# Designing a minibinder against a Chryseobacterium M23 peptidase

A phenylalanine on one of the target's strands marked one side of this site, a surface rich in valines and tyrosines and bordered by loops and a short, charged helical turn. The target was an M23 family metallopeptidase from Chryseobacterium, possibly a single domain of it, and the binder was a 72-residue helical miniprotein.

Target sequence: MQSNNGIFSHNDDYSRYAVDFNMKTGDTITSADDGFVVGVIKDYEYGGNDRKWRDYANYITIYHPESGLFTQYVHLKKDGSFVKVGDAVKRNQPIGLSGATGFASGEHLHFNVLIPEKGKTLKSVPFSFENNLSSQSLKKNMKVTKK

Starting binder: DELEADIRSYGRSLSASGSIEERIKRLLTYMYDKLKNDPRFRRMSSREQQEYFIVYAEVIHELYEEWRREAQ

A model of the two together, with the target as the first chain:
Amino acid sequence: MQSNNGIFSHNDDYSRYAVDFNMKTGDTITSADDGFVVGVIKDYEYGGNDRKWRDYANYITIYHPESGLFTQYVHLKKDGSFVKVGDAVKRNQPIGLSGATGFASGEHLHFNVLIPEKGKTLKSVPFSFENNLSSQSLKKNMKVTKK
Amino acid sequence: DELEADIRSYGRSLSASGSIEERIKRLLTYMYDKLKNDPRFRRMSSREQQEYFIVYAEVIHELYEEWRREAQ
């Protein structure tokens, strides 16, 4: 049975190209590229593998002017943001701490690259990290933990 | 919509105001202040807020591209 809303798990348009990184609560998350922080939700404390938590995830959203893309870093721990809306950030800059808030089966980082779509929805898009590296080969440029 | 037009108008008023980075920061502060005081936005879940924010995301990039072209 798919989840009721499906936006992060079952909505192909919103989450089709999202990547989950294995991370532990408190692991440092870094920005994927130079950008500006456009959203921060940091005050939720709990989560779980139950769709009732779907609306209670902490996250950071960053706008990347060179590409026109947005990135989202989801399931941060409570108060796990180092940044505020309006901050400029550099690629690989520490921005926050991973956790398990919201609708999550465990500790991980849900990472998504998005573009606004006509009709006013976010659409997940394919991405690569700088220099045409695979997501696996970019862990030196991002603070992530692979399985 | 009225909020999108408001944000675009505000952003264009910044054309002679400081660096592009400073303009983006001021634009984002303006957008955040407008949205956090919108009763509809305040009642939304975090997921719904992300979706609602997208209404305005094109404006951010549109203004950035305009400002970048001016600086050239």
């Amino acid at each position: 049975m798919q989840s009721n809303n499906g936006i992060f798990s079952h909505n192909d348009d919103y989450s089709r190209y999202a990547v989950d990184f294995n991370m532990k609560t408190g692991d440092t998350i870094t920005s994927a590229d130079d950008g500006f922080v456009v959203g921060v939700i940091k005050d939720y404390e709990y989560g779980g593998n139950d769709r009732k938590w779907r609306d209670y995830a902490n996250y950071i959203t960053i706008y990347h002017p060179e590409s026109g893309l947005f990135t989202q870093y989801v399931h941060l721990k409570k108060d796990g943001s180092f940044v505020k809306v309006g901050d400029a950030v550099k690629r690989n800059q520490p921005i926050g701490l991973s956790g398990a808030t919201g609708f999550a089966s465990g500790e991980h980082l849900h990472f998504n690259v998005l573009i606004p779509e006509k009709g006013k929805t976010l659409k997940s898009v394919p991405f690569s990290f700088e220099n045409n590296l695979s997501s696996q080969s970019l862990k030196k440029n991002m603070k992530v933990t692979k399985k | 919509d009225e909020l999108e037009a408001d944000i675009r108008s505000y952003g264009r008023s910044l054309s002679a105001s400081g660096s592009i980075e400073e303009r983006i920061k001021r634009l984002l502060t303006y957008m955040y202040d407008k949205l956090k005081n919108d009763p509809r936005f305040r009642r939304m879940s975090s997921r719904e807020q992300q979706e609602y924010f997208i209404v305005y995301a094109e404006v951010i990039h549109e203004l950035y591209e305009e400002w970048r072209r001016e600086a050239q």

All structures and outcomes here were computed, with each change judged from a predicted interface and none measured. Each design was made from the working design, the best up to that point, and compared with it. Changes always refer to the binder.

## Helices 2 and 4 across the target's strands

Design 1 made E4I, E21N and S46A. E4 had no steady contact, E21 lay against target F36 and A88, and S46 grazed target I41, Y44, D55 and Y59. Predicted recognition was poorer than in the working design. N21 kept only target F36, while A46 rested on target I41. The shorter reach at 21 or the missing hydroxyl at 46 may have been responsible.

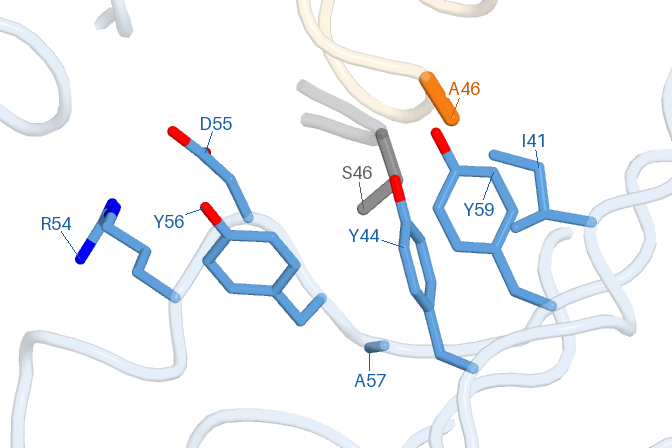
S46A near target I41, Y44, D55 and Y59, with the old side chain gray, the new one orange and target residues blue. Each close-up shows one of several predicted models, with close polar atoms joined by dashes; only those that persist from model to model count as bonds in the text.

Design 2 combined Q50W, I60D and Y64V, at positions that touched target Y59, Y63 and P65 respectively. These changes greatly loosened the modelled grip, and no reliable pose emerged. Tryptophan may have crowded the strands, while the other changes removed nonpolar surface.

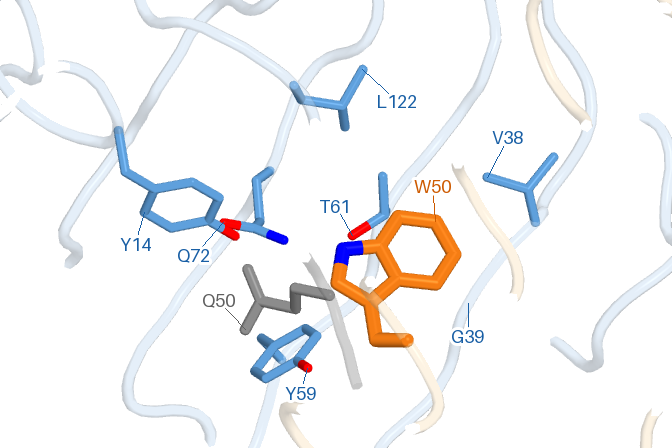
Q50W with target Y59, T61 and Q72.

Design 3 carried E4P, S46R, I54K and I60V. E4 was free of the target, S46 skimmed it, and I54 and I60 leaned on target L122 and Y63. The prediction was a large regression, with the binder's placement uncertain. Lysine beside a leucine and proline within a helix were both plausible liabilities.

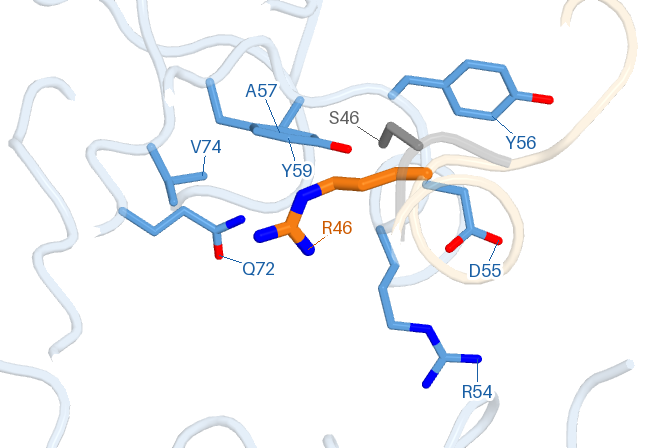
S46R with target R54, D55, Y56 and Y59.

Design 4 introduced L28S, S46K and R47Q. L28 covered target V38 and G86, S46 made only glancing contact, and R47 formed a salt bridge with target D55 while sitting near the like charge of target R54. Computed recognition was far poorer, with no dependable pose. Serine probably could not replace leucine's nonpolar cover, though its effect was not isolated.

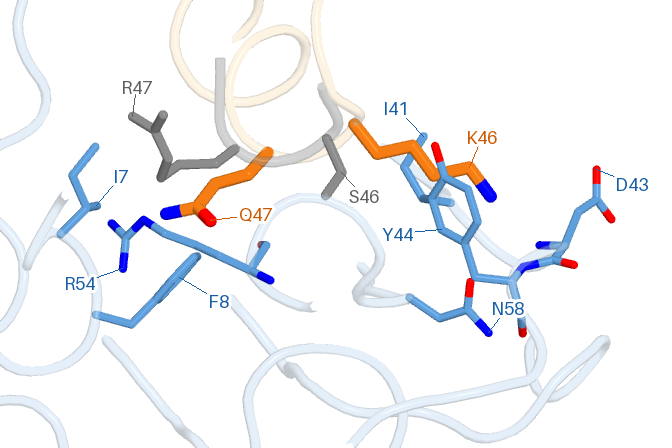
R47Q and S46K, laid onto the earlier pose, near target I41, Y44 and R54.

Design 5 paired K25R with V55I, where the old residues met target G86 and K120 respectively. The predicted grip was about unchanged. R25 kept its contact, and I55 only brushed target P116, G119, K120 and L122. Both changes preserved the original chemistry, and neither was kept.

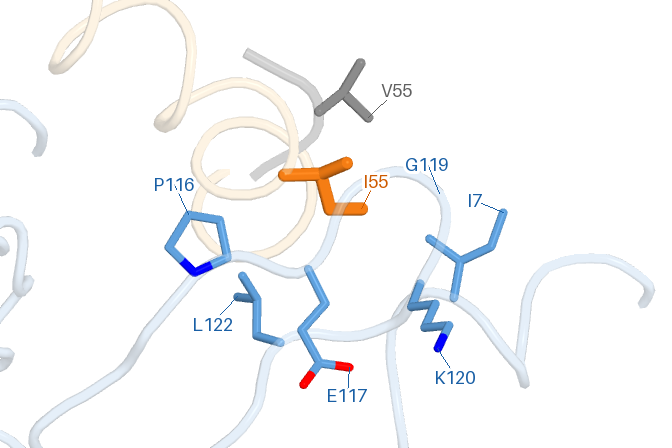
V55I with target P116, G119, K120 and L122.

## The ends of helix 4 and the helix 2 flank

Design 6 made L28Y, Y32F, S46G and R47S. L28 sat on target V38 and G86, Y32 on target V85, and S46 and R47 near target D55. The model showed a large regression and settled on no clear pose. Tyrosine may have fitted leucine's space badly, and glycine could have weakened the start of helix 4.

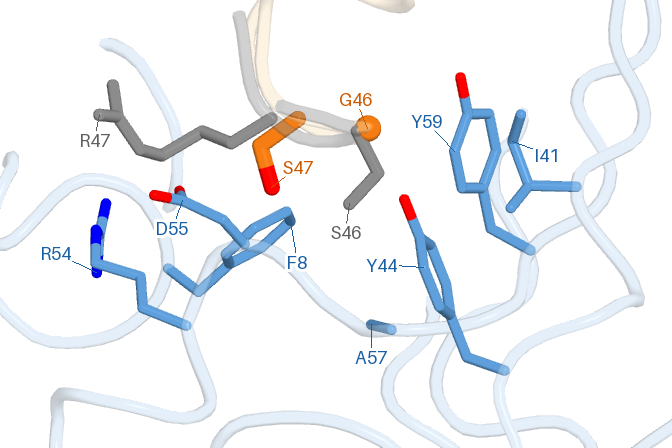
R47S and S46G, laid onto the earlier pose, near target R54, D55 and Y59.

Design 7 combined R47E, I54T and Y64R, replacing the salt bridge partner of target D55 and the residues against target L122 and P65. Recognition was predicted to be much poorer, and the pose was unresolved. The changes at 54 and 64 both made nonpolar contacts more polar, a possible cause.

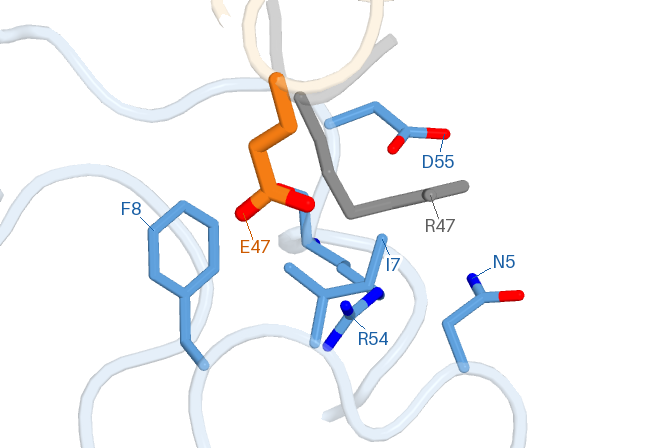
R47E, laid onto the earlier pose, near target R54 and D55.

Design 8 carried E21K, Q49L and Y64S. E21 touched target F36 and A88, Q49 had no lasting partner, and Y64 lay on target P65. The changes loosened the expected grip. In a shifted pose, S64 hydrogen-bonded to target Y63 but left P65. K21 kept target F36 but approached target K90, suggesting charge repulsion.

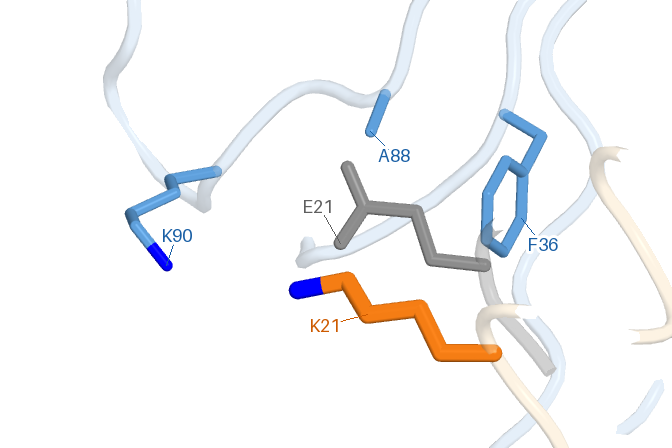
E21K with target F36, A88 and K90.

Design 9 introduced Y32D, R47E, E48Q and E51M. Y32 rested on target V85, R47 sat between target R54 and D55, and E48 and E51 had no steady contacts. This was a predicted improvement, and it became the working design.

The pose shifted. E47 formed a salt bridge and a backbone hydrogen bond with target R54, although it also neared target D12. M51 reached target Y14, D32 stayed on target V85, and Q48 remained free. Turning repulsion into attraction and adding a nonpolar contact probably helped, but R47E had also been in design 7, so it was no guarantee by itself.

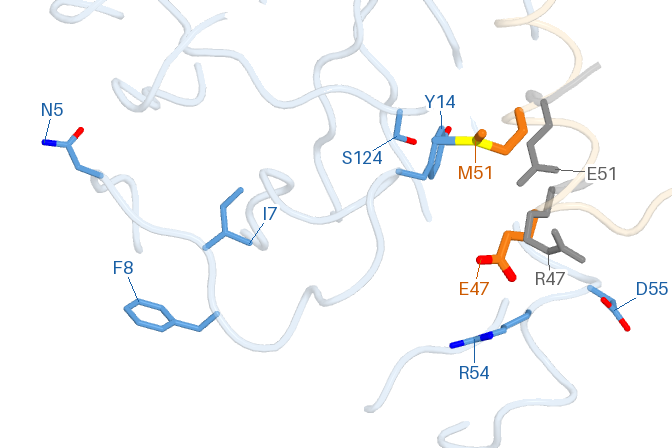
R47E and E51M with target Y14, R54 and D55.

Design 10 made L28P, D32N and S46D. L28 and D32 touched target V38, G86 and V85. S46 now nestled against target D55, Y56 and A57, hydrogen-bonding to their stretch of backbone. Modelled recognition fell sharply, leaving no trustworthy pose. Proline likely disrupted helix 2, and D46 would have brought a negative charge near target D55.

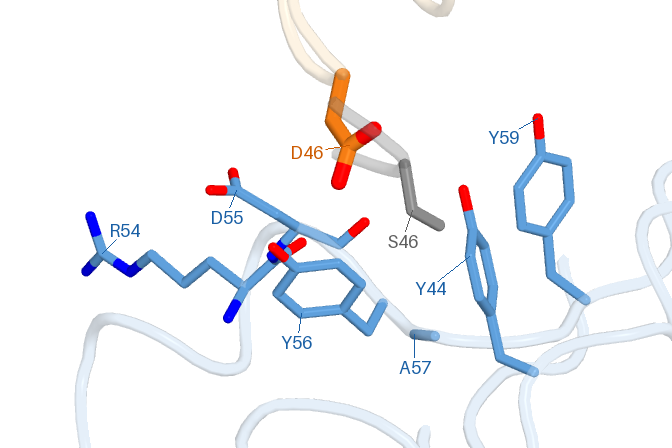
S46D, laid onto the earlier pose, near target D55, Y56 and A57.

## Helix 4 along the central surface

Design 11 paired M51P with F53L. M51 touched target Y14, and F53 covered target G39 and Y59. The predicted grip loosened. P51 had no stable contact, and L53 merely skimmed target V38, T61, Q72 and L122. Leucine seemed a poor substitute for a broad ring over glycine, and proline may also have distorted the helix.

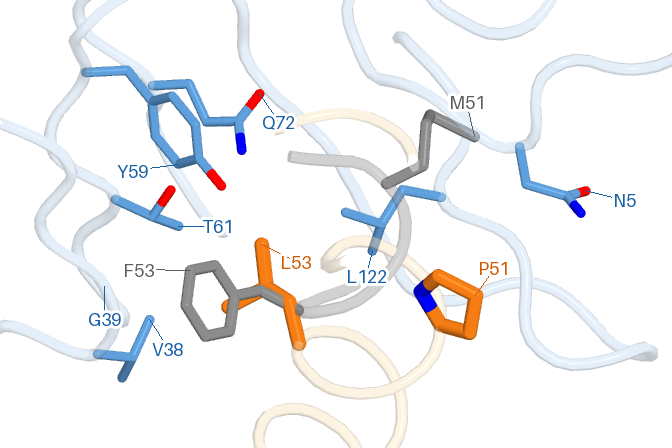
F53L and M51P with target V38, G39, Y59 and L122.

Design 12 combined D32E and Y64E. D32 met target V85, while Y64 lay against target F36, Y63 and P65. The computed result was a large regression without a reliable pose. Glutamate was probably ill suited to that cluster of rings, in keeping with the losses in the earlier designs that replaced Y64.

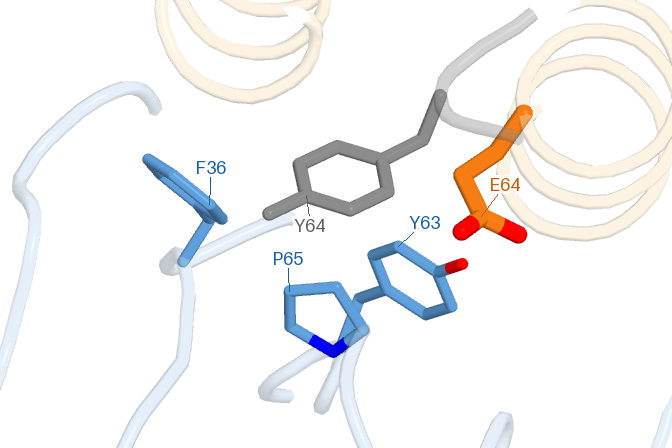
Y64E with target F36, Y63 and P65.

Design 13 carried S46P and E58V. S46 held the backbone of target D55 and A57, and E58 touched target K118 and hydrogen-bonded to the backbone of target G119. Predicted recognition was far poorer. The binder moved, leaving P46 on target Y44 and V58 on target P116, and the salt bridge from E47 to target R54 vanished. Proline has neither a backbone NH nor a hydroxyl, which may explain the lost bonds at 46.

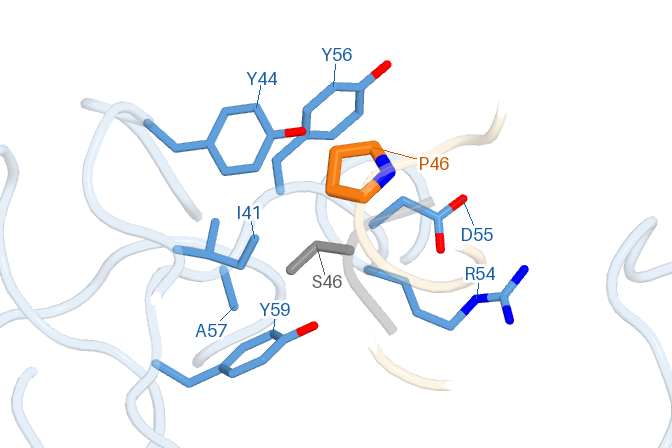
S46P with target Y44, D55, Y56 and A57.

Design 14 introduced S46H, A57K and I60W. S46 sat against target D55, Y56 and A57, binder A57 against target F70 and P116, and I60 against target Y63. The modelled grip became much looser. H46 still bonded to target D55, K57 added target Y63, and W60 stayed on that ring. However, the pose shifted, parting E47 from target R54 and M51 from target Y14. The larger side chains may have pushed helix 4 out of place.

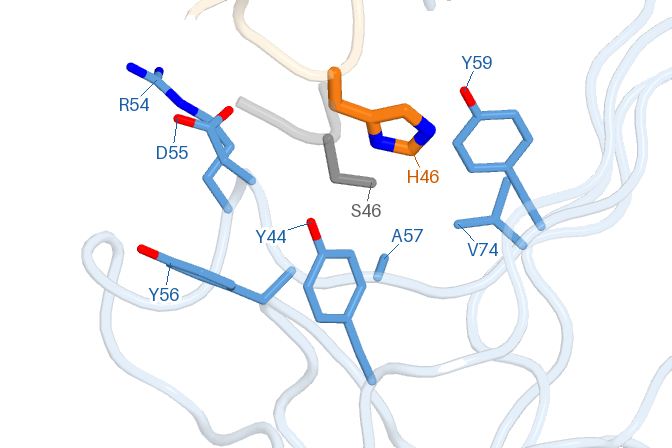
S46H with target D55, Y56, A57 and Y59.

## The V85 loop and the L122 patch

Design 15 made T29W and S45G. T29 just reached target V85, and S45, in the loop before helix 4, rested on target D55. The prediction was a large improvement, and this became the working design. W29 hydrogen-bonded to the backbone of target V85, while G45 drew back from target D55. In the new pose, K25 and L28 both lay on target F36. The long indole may have anchored helix 2, or glycine may have eased the loop, and the two were never tested apart.

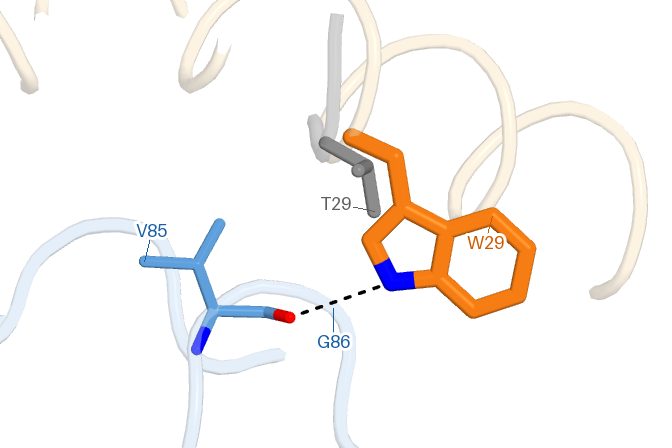
T29W with target V85 and G86.

Design 16 combined Q50D, V55L and E58G. Q50 lay on target Y59 and hydrogen-bonded to target Y14 and Q72. V55 touched target F8 and K120, and E58 touched target P116. Predicted recognition improved, and all three changes were carried forward. D50 kept target Y59 and bonded to target T61 and Q72, L55 settled against target I7, K120 and L122, and G58 made little contact. Aspartate seemed to suit the polar spot on the strands, and leucine's shape the nonpolar patch beside it.

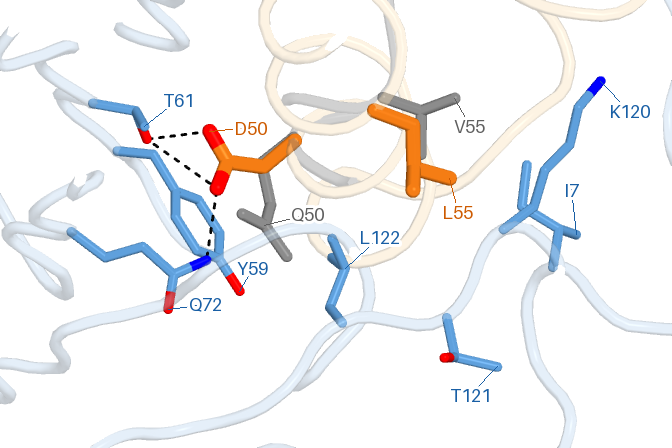
Q50D and V55L with target I7, Y59, T61, Q72 and L122.

Design 17 paired L35V with H61Q. L35 had no steady target contact, while H61 hydrogen-bonded to target Y63 and lay against it and G68. The expected grip loosened greatly. Q61 kept the same partners and V35 gained none, so the local contacts did not explain the loss. Elsewhere, I24 left target Y63 and F53 left target V38, perhaps reflecting altered packing within the binder.

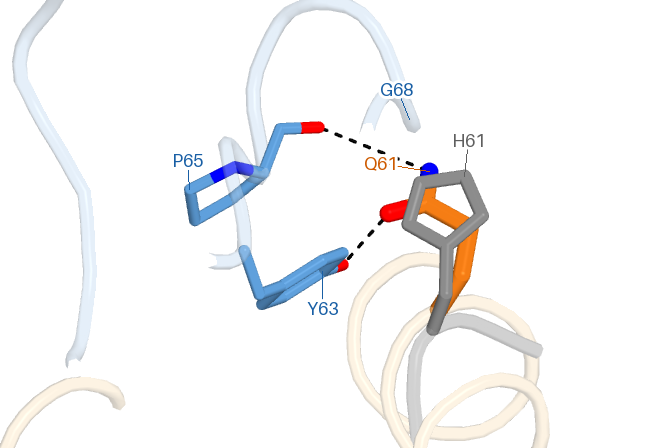
H61Q with target Y63, P65 and G68.

Design 18 carried L3G, D32Y, Y52R and L55P. L3 was free of the target, D32 met target V85, Y52 met target I7, and L55 lay on target I7, K120 and L122. A large regression was predicted, with a shifted pose. Y32 bonded to the backbone of target V38, and R52 formed a salt bridge with target D55, but P55 only grazed target T121. The new polar bonds apparently could not offset lost packing and a proline in mid-helix.

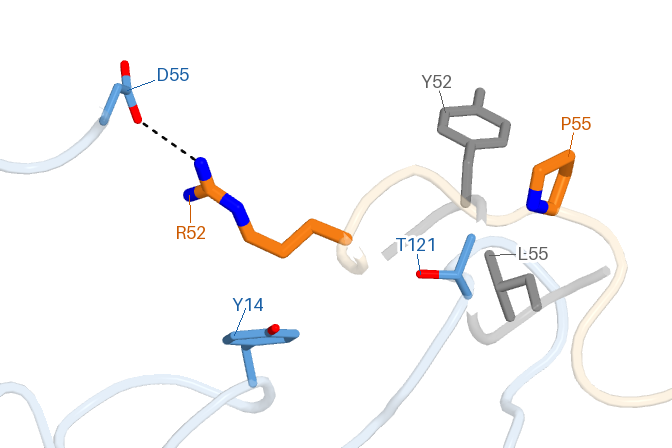
Y52R and L55P near target Y14, D55 and T121, with the old binder laid onto the new pose.

## What the target wants from a binder

Design 16 was the best overall, with a confidently modelled interface and a predicted grip far better than the starting binder's. It carried T29W, Y32D, S45G, R47E, E48Q, Q50D, E51M, V55L and E58G.

Final binder: DELEADIRSYGRSLSASGSIEERIKRLLWYMDDKLKNDPRFRRMGSEQQDMYFILYAGVIHELYEEWRREAQ

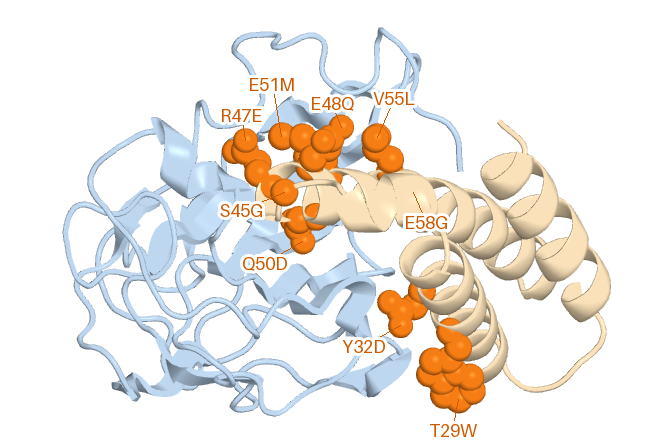
The final complex, with the target pale blue, the binder pale orange and the side chains that differ from the start as orange spheres.

Because changes always came in groups, preferences at single positions remained inferences. The predictions favored a nonpolar center, with binder I24 and L28 on target F36, an aromatic F53 over target V38 and G39, and aliphatic M51, I54 and L55 around target L122. Small A57 lay against target F70, and the rings of H61 and Y64 met target Y63 and P65.

Around that center they favored well-placed polar groups: W29 toward the backbone of target V85, D50 toward target T61 and Q72, and a small serine at 46 against the backbone of target R54 to A57. Glutamate was preferred at 21, near target K90, and at 47, beside target R54, although the final model showed E47 in contact there without its salt bridge.

The predictions disfavored prolines in the helices, polar replacements for L28 or I54, extra bulk at 57 and 60, and every replacement tried for S46 or Y64.